Biochemist: This bacterial ferredoxin presents small hydrophobic patches among polar and acidic side chains. How does a nanobody cover the first while satisfying the second?

The target sequence is: MTYVIGSECVDVMDKSCVQECPVDCIYEGARMLYINPDECVDCGACKPACRVEAIYWEGDLPDDQHQHLGDNAAFFHQVLPGRVAPLGSPGGAAAVGPIGVDTPLVAAIPVECP

The starting nanobody is: QVQLQESGGGLVQAGGSLRLSCTTSGFTSKDIVLSWFRQAPGEEREFVGAIGYSGPGTYYADSVKGRFTISRDNAKNTFYLQMNSLKTEDTAVYYCAAIEYLIYWFLPETYWGQGTQVTVSS

Predicted structure:
Amino acid sequence: MTYVIGSECVDVMDKSCVQECPVDCIYEGARMLYINPDECVDCGACKPACRVEAIYWEGDLPDDQHQHLGDNAAFFHQVLPGRVAPLGSPGGAAAVGPIGVDTPLVAAIPVECP
Amino acid sequence: QVQLQESGGGLVQAGGSLRLSCTTSGFTSKDIVLSWFRQAPGEEREFVGAIGYSGPGTYYADSVKGRFTISRDNAKNTFYLQMNSLKTEDTAVYYCAAIEYLIYWFLPETYWGQGTQVTVSS
């Protein structure tokens, strides 16, 4: 089981959750953050830290956001726009720093005007 | 069995236009993000653009933004890449790729078409 970051994080990127992850499995894209499901240890500490309540246990993800379950995983297993190889499981976000790109799903989400 | 089939490639003069199609079948979910990629000889596969599973959301690589447009026709299970103002640099094999999102937690699968050749002559 894993925790999932949903659409509330898009264009917000609160990042309070990053410090709470004991295995440092929360990675930074361009528009949102992504939890690596292969590194996640299911502790749940990240969920209450998020100020926009974007983090869900996988079983609690709203139906209209179910794509983020697979998309958080896709960030690591698929080749992202502008890159040549999947990220895989780097062993912690600090080891690689901000990735700076998003999955095609997130990248295609329209930008909301404030 | 998931299938993607590209069509519409060919030879076109620089400055011209071409529309590619990607016909899809065999998916168990309607939640598919469709991407277009291209690969020129001796180069790595390059992202071109993507269309979200719902709504009009699209995203394009800087090299094609403003010239290429992705659209879909859900009644025909077909996605399109409209390529305008073509340049010789656009010469490549174009692939559609689909990511299928399922209700249960799975690693999403990426499915690829066979590719269609686009050649832009000067």

Structural biologist: We can compare variants, each against the best so far, the working design. All structures and binding effects here are predictions, and experiments might disagree. Numbering runs sequentially along each chain, without an antibody scheme.

Biochemist: What affinity change is expected for V33F+Y59V?

Structural biologist: A predicted decrease. The binder's V33, in CDR1, rests against target P104 and L105, and its Y59, in CDR2, against A107 of the same target helix. The variant has no reliable placement, and neither substitution can be singled out.

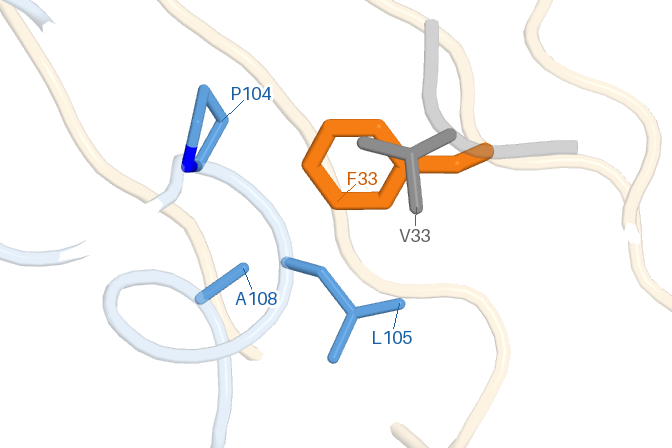
V33F beside target P104, L105 and A108, with the old side chain gray, the new one orange and target residues blue. Dashes in these pictures mark polar contacts in a single prediction; the text goes by what most predictions agree on, which may be fewer bonds.

Biochemist: Does V33S+T58I weaken or strengthen the association?

Structural biologist: It weakens it in the model. Serine would offer target P104 and L105 less hydrophobic surface than valine, while binder T58 only grazes target A107 and A108. That suggests a cause, but the new geometry is uncertain.

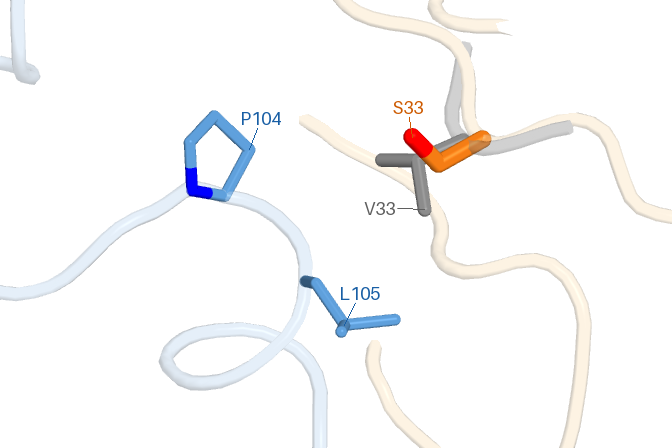
V33S overlaid on the working design's pose, near target P104 and L105.

Biochemist: In your opinion, does Y104F+P108Q push affinity up or down?

Structural biologist: Down, by prediction. In CDR3, Y104 has no lasting target contact, whereas P108 lies against target G70 and A74 and hydrogen-bonds through its backbone to target Q78. Losing proline's rigidity may unsettle the loop, though no dependable structure shows this.

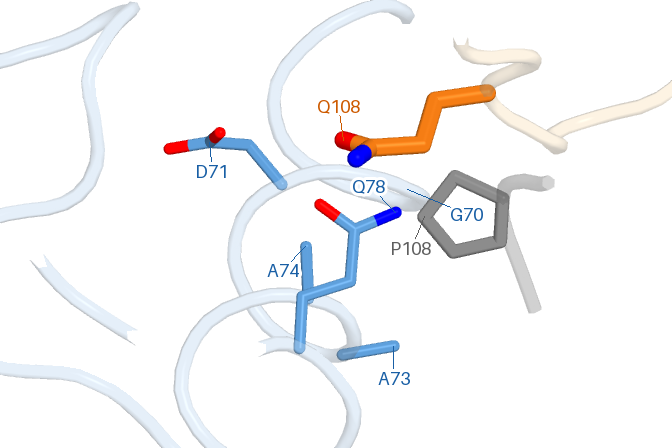
P108Q with target G70, A74 and Q78.

Biochemist: What should Y101F do to affinity?

Structural biologist: It is expected to lower it. Y101, in CDR3, contacts target Q67, G70, D71 and L105 and hydrogen-bonds to D71. Phenylalanine lacks only the hydroxyl, so I infer that this bond matters, although the variant's position is unresolved.

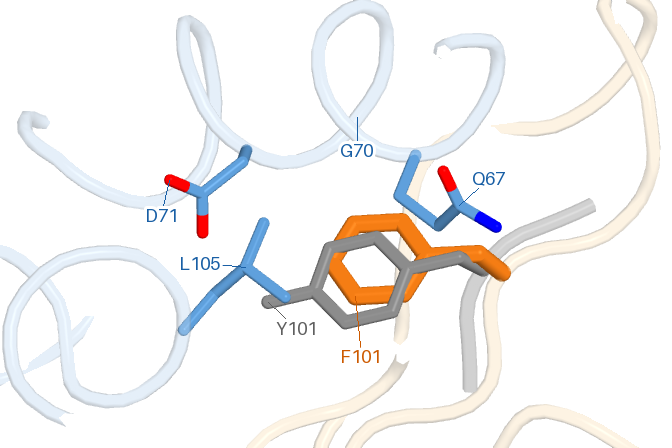
Y101F overlaid on the working design's pose, among target Q67, G70, D71 and L105.

Biochemist: Is binding weaker or stronger with V33Y+Y101K?

Structural biologist: Weaker, as computed, with no trustworthy arrangement. Tyrosine may crowd valine's spot on target P104 and L105. Lysine could in principle pair with target D71, but it gives up the ring's broad surface.

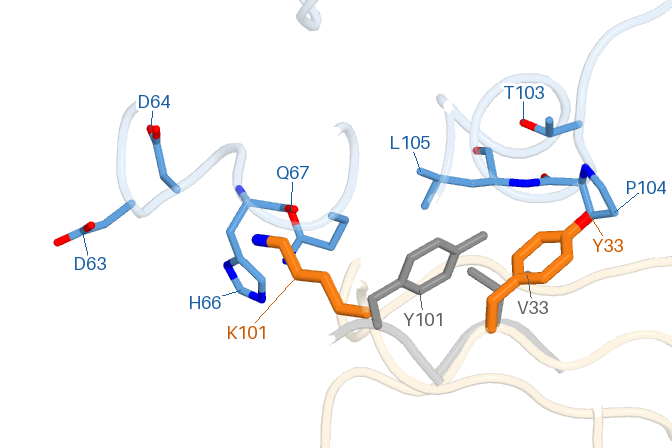
V33Y+Y101K overlaid on the working design's pose, near target D63, Q67, P104 and L105.

Biochemist: Would L107Y move affinity up or down?

Structural biologist: Up, in the prediction, so this becomes the working design. Leucine at this CDR3 position touches target H77. Tyrosine keeps that contact, adds target A73 and hydrogen-bonds to target D38. A ring with a polar tip seems to suit this mixed patch, even though binder P108 loses target A74.

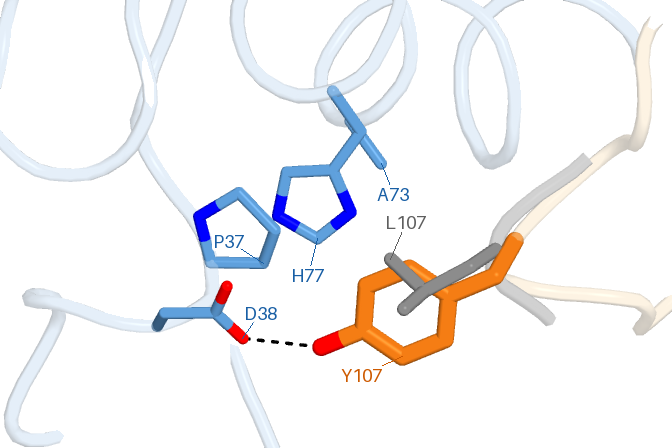
L107Y with target P37, D38, A73 and H77.

Biochemist: What change do you expect from Y59E?

Structural biologist: A large predicted decrease. The binder's tyrosine covers target A107, and a carboxylate is probably a poor partner for that methyl group, being costly to strip of water. The variant cannot be placed with confidence.

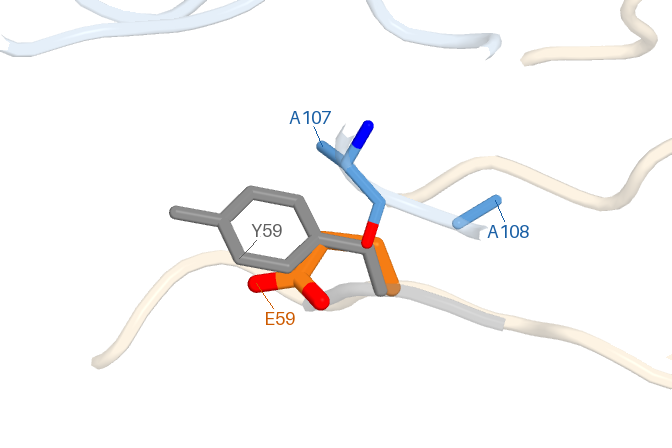
Y59E overlaid on the working design's pose, beside target A107 and A108.

Biochemist: With the binder's Y107 in place, does V33F+Y59V weaken or strengthen binding?

Structural biologist: It greatly weakens modelled binding, again leaving no settled pose. Y107 apparently cannot compensate for disturbing the fit against target P104, L105 and A107.

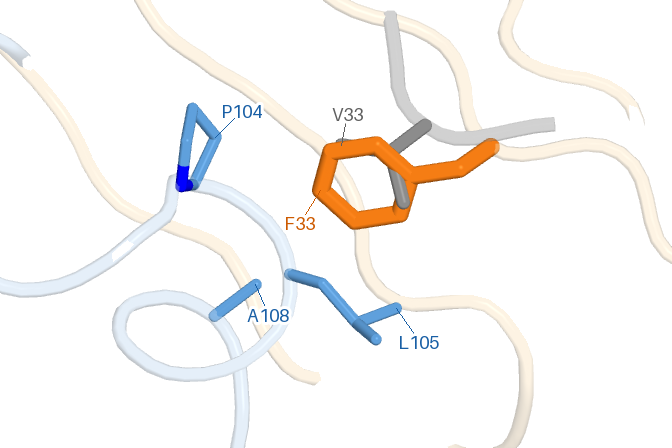
V33F with target P104, L105 and A108.

Biochemist: Which way does G52L+G55N push affinity?

Structural biologist: Up, as predicted here, and both CDR2 substitutions carry forward. G52 hardly reaches target A108, whereas leucine nestles against target L105 and A108, plausibly filling a gap. Binder position 55 makes no steady contact either way. Elsewhere, binder D31, F47 and Y59 gain contacts with target Q67, P104 and A108 respectively, while binder Y53 lets go of target Q67 and L105.

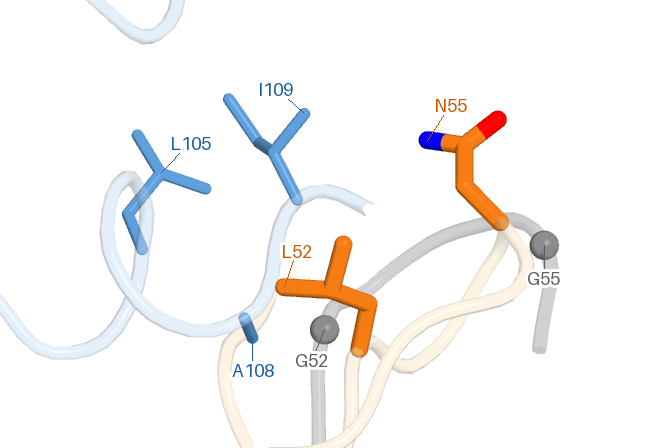
G52L+G55N with target L105, A108 and I109.

Biochemist: What is the expected effect of Y101H+I103E?

Structural biologist: A steep fall in predicted affinity. Histidine may not reach target D71 as tyrosine does, and glutamate replaces a CDR3 isoleucine lying on target H66, bringing negative charge toward an acidic protein. Without a credible pose, both explanations are conjecture.

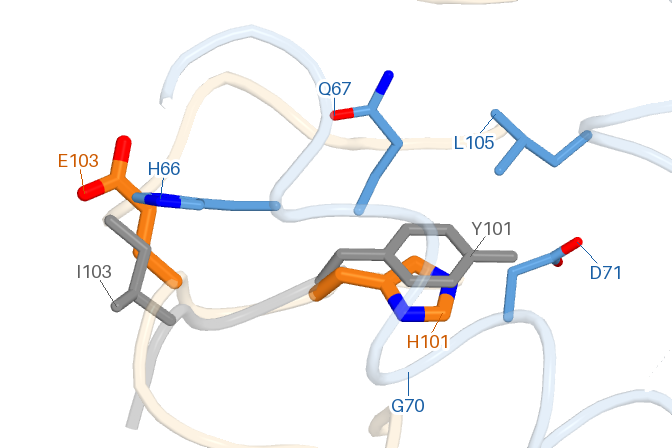
Y101H+I103E overlaid on the working design's pose, near target H66, Q67 and D71.

Biochemist: Does T58I+I103N+F106R loosen or tighten the association?

Structural biologist: It tightens it in the model, and the working design takes all three. Binder I58 forms a backbone-to-backbone hydrogen bond with target A108. N103 keeps isoleucine's contact with target H66 and adds a hydrogen bond. R106 retains phenylalanine's contacts with target P37 and L69, loses target T2 and forms a salt bridge with target E58. Binder D31 loses target Q67. The new polar pairings probably help, but this step cannot apportion credit.

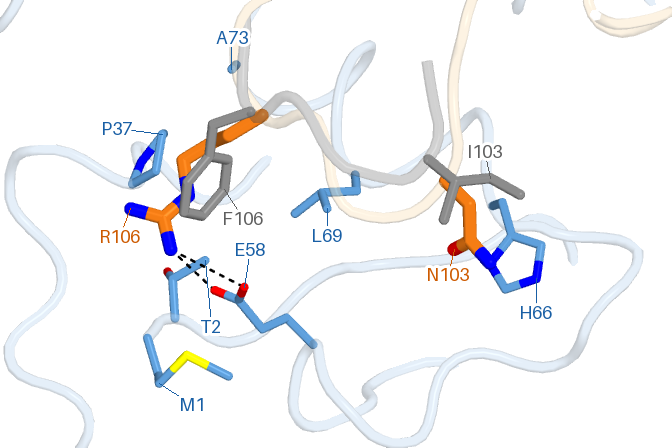
I103N+F106R with target T2, P37, E58, H66 and L69.

Biochemist: Your view on Y59I+I99P: up or down?

Structural biologist: Far down, by prediction. Isoleucine removes the binder's ring from target A107 and A108. Binder I99 has no stable target contact, but proline there could distort CDR3. No reliable complex emerges to distinguish these possibilities.

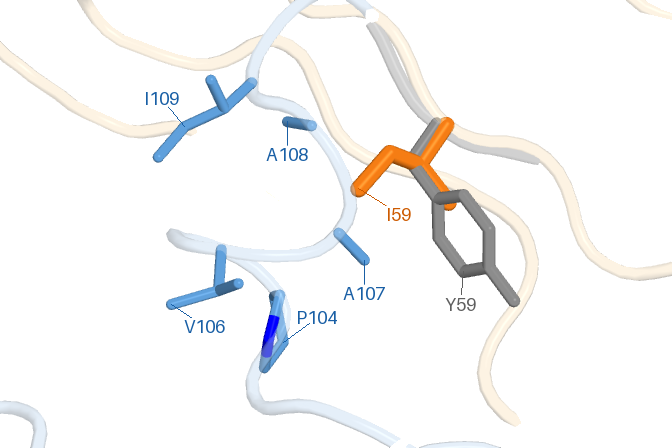
Y59I overlaid on the working design's pose, near target P104, A107 and A108.

Biochemist: How should affinity change with N103K+W105S?

Structural biologist: An increase is predicted, and both are kept. Lysine trades asparagine's contacts with target H66 for a salt bridge with target D63, which plausibly suits this acidic edge. Binder position 105 only brushes target L69 and G70 before and after, so contacts say little about its role.

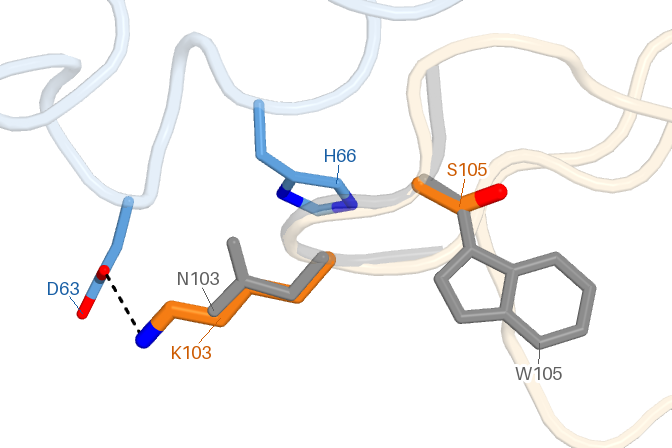
N103K+W105S with target D63 and H66.

Biochemist: Does D31G+P56A weaken or strengthen binding?

Structural biologist: It sharply weakens computed binding. D31, in CDR1, touches and hydrogen-bonds to target H66, while glycine merely skims target Q67. In CDR2, alanine loses proline's faint contact with target A108 and P110. Binder R106 picks up target T2. I suspect the lost H66 bond most, though the substitutions come together.

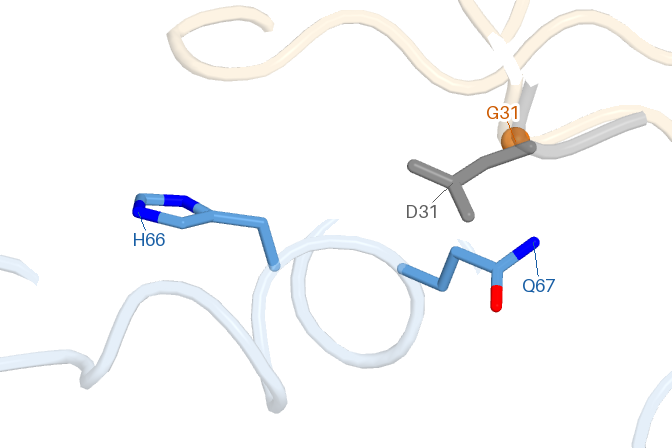
D31G with target H66 and Q67.

Biochemist: Would you put R106K+Y107F higher or lower in affinity?

Structural biologist: Lower, in the model. Lysine preserves the bridge to target E58 and contact with target L69, but loses target P37. Phenylalanine gives up the bond to target D38, leaves target A73 and scarcely meets target H77. Conserving charge and aromaticity seems insufficient.

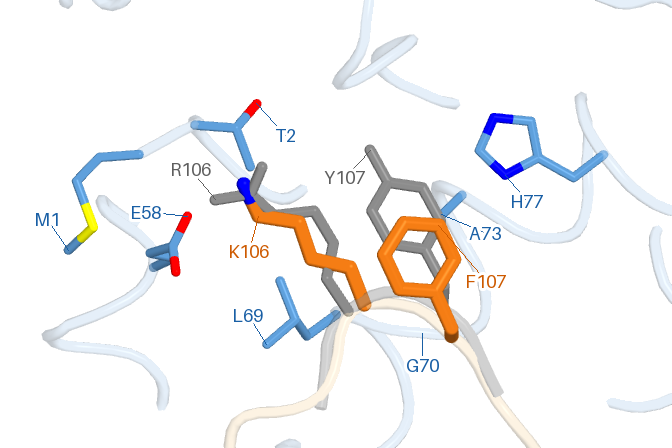
R106K+Y107F with target E58, L69, A73 and H77.

Biochemist: What affinity change is expected for Y101I?

Structural biologist: A large predicted drop. Isoleucine still touches target Q67 but loses target G70 and D71, hydrogen bond included. Binder R106 gains target M1 and T2 without making up the difference. A short, branched side chain apparently cannot span this stretch of helix.

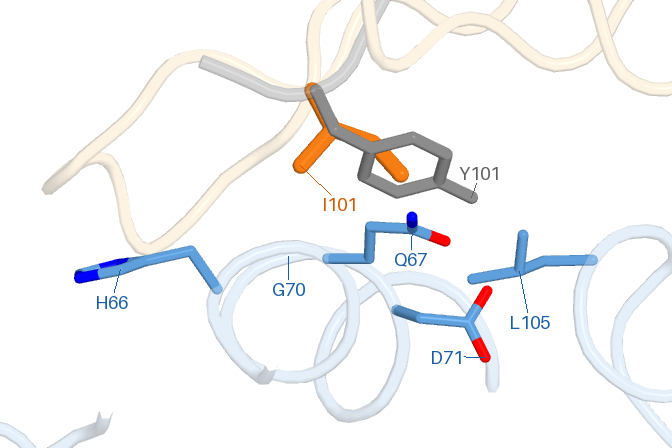
Y101I with target Q67, G70 and D71.

Biochemist: Is the association weaker or stronger with L52G+L102I?

Structural biologist: Much weaker, as modelled. Glycine leaves target L105 and barely reaches target A108, and binder I58 loses its backbone bond to A108. In CDR3, isoleucine forfeits only leucine's glancing contact with target H66. L52 therefore looks important, though no step isolates it.

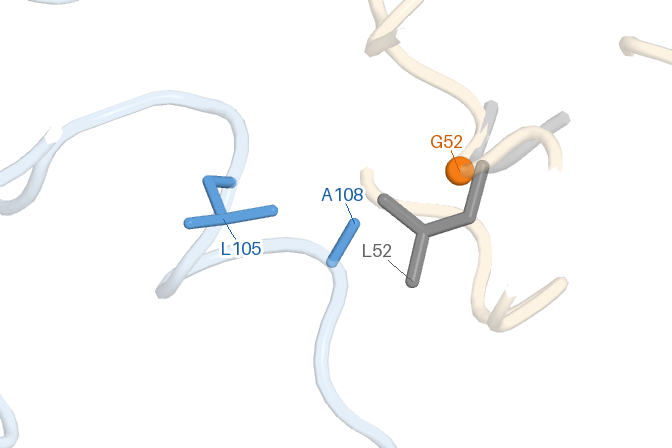
L52G with target L105 and A108.

Biochemist: Which design ranks highest overall?

Structural biologist: The one carrying G52L+G55N+T58I+I103K+W105S+F106R+L107Y. Its predicted binding is far better than the start's, with moderate confidence in the interface.

Its sequence is: QVQLQESGGGLVQAGGSLRLSCTTSGFTSKDIVLSWFRQAPGEEREFVGAILYSNPGIYYADSVKGRFTISRDNAKNTFYLQMNSLKTEDTAVYYCAAIEYLKYSRYPETYWGQGTQVTVSS

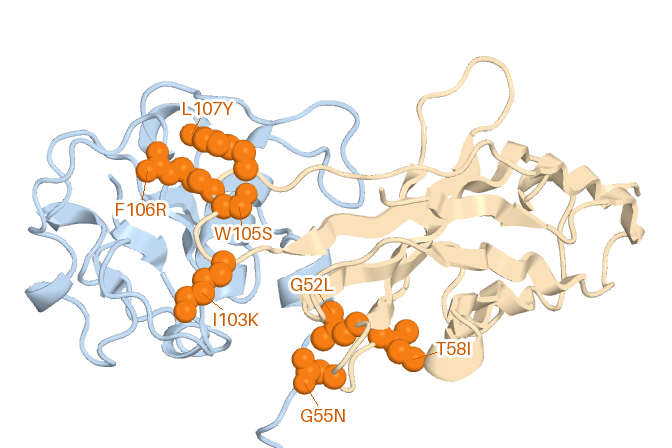
The whole final complex, with the target pale blue, the binder pale orange and side chains that differ from the start as orange spheres.

Biochemist: So what does this target want from a binder?

Structural biologist: The predictions favor hydrophobic cover for the target helix spanning P104 to A108: a compact valine at binder position 33, leucine at 52 and tyrosine at 59, alongside the backbone bond from 58. They favor binder tyrosines at 101 and 107, which combine packing with hydrogen bonds to target D71 and D38. They also favor binder K103 and R106 opposite target D63 and E58, binder D31 against target H66, and binder P108 against target G70.

They disfavor removing the hydroxyl or ring at binder position 101 and placing an acid at 59. On evidence from combined substitutions only, they also disfavor resizing the binder's V33, replacing its P108, or cutting its positions 31 and 52 down to glycine.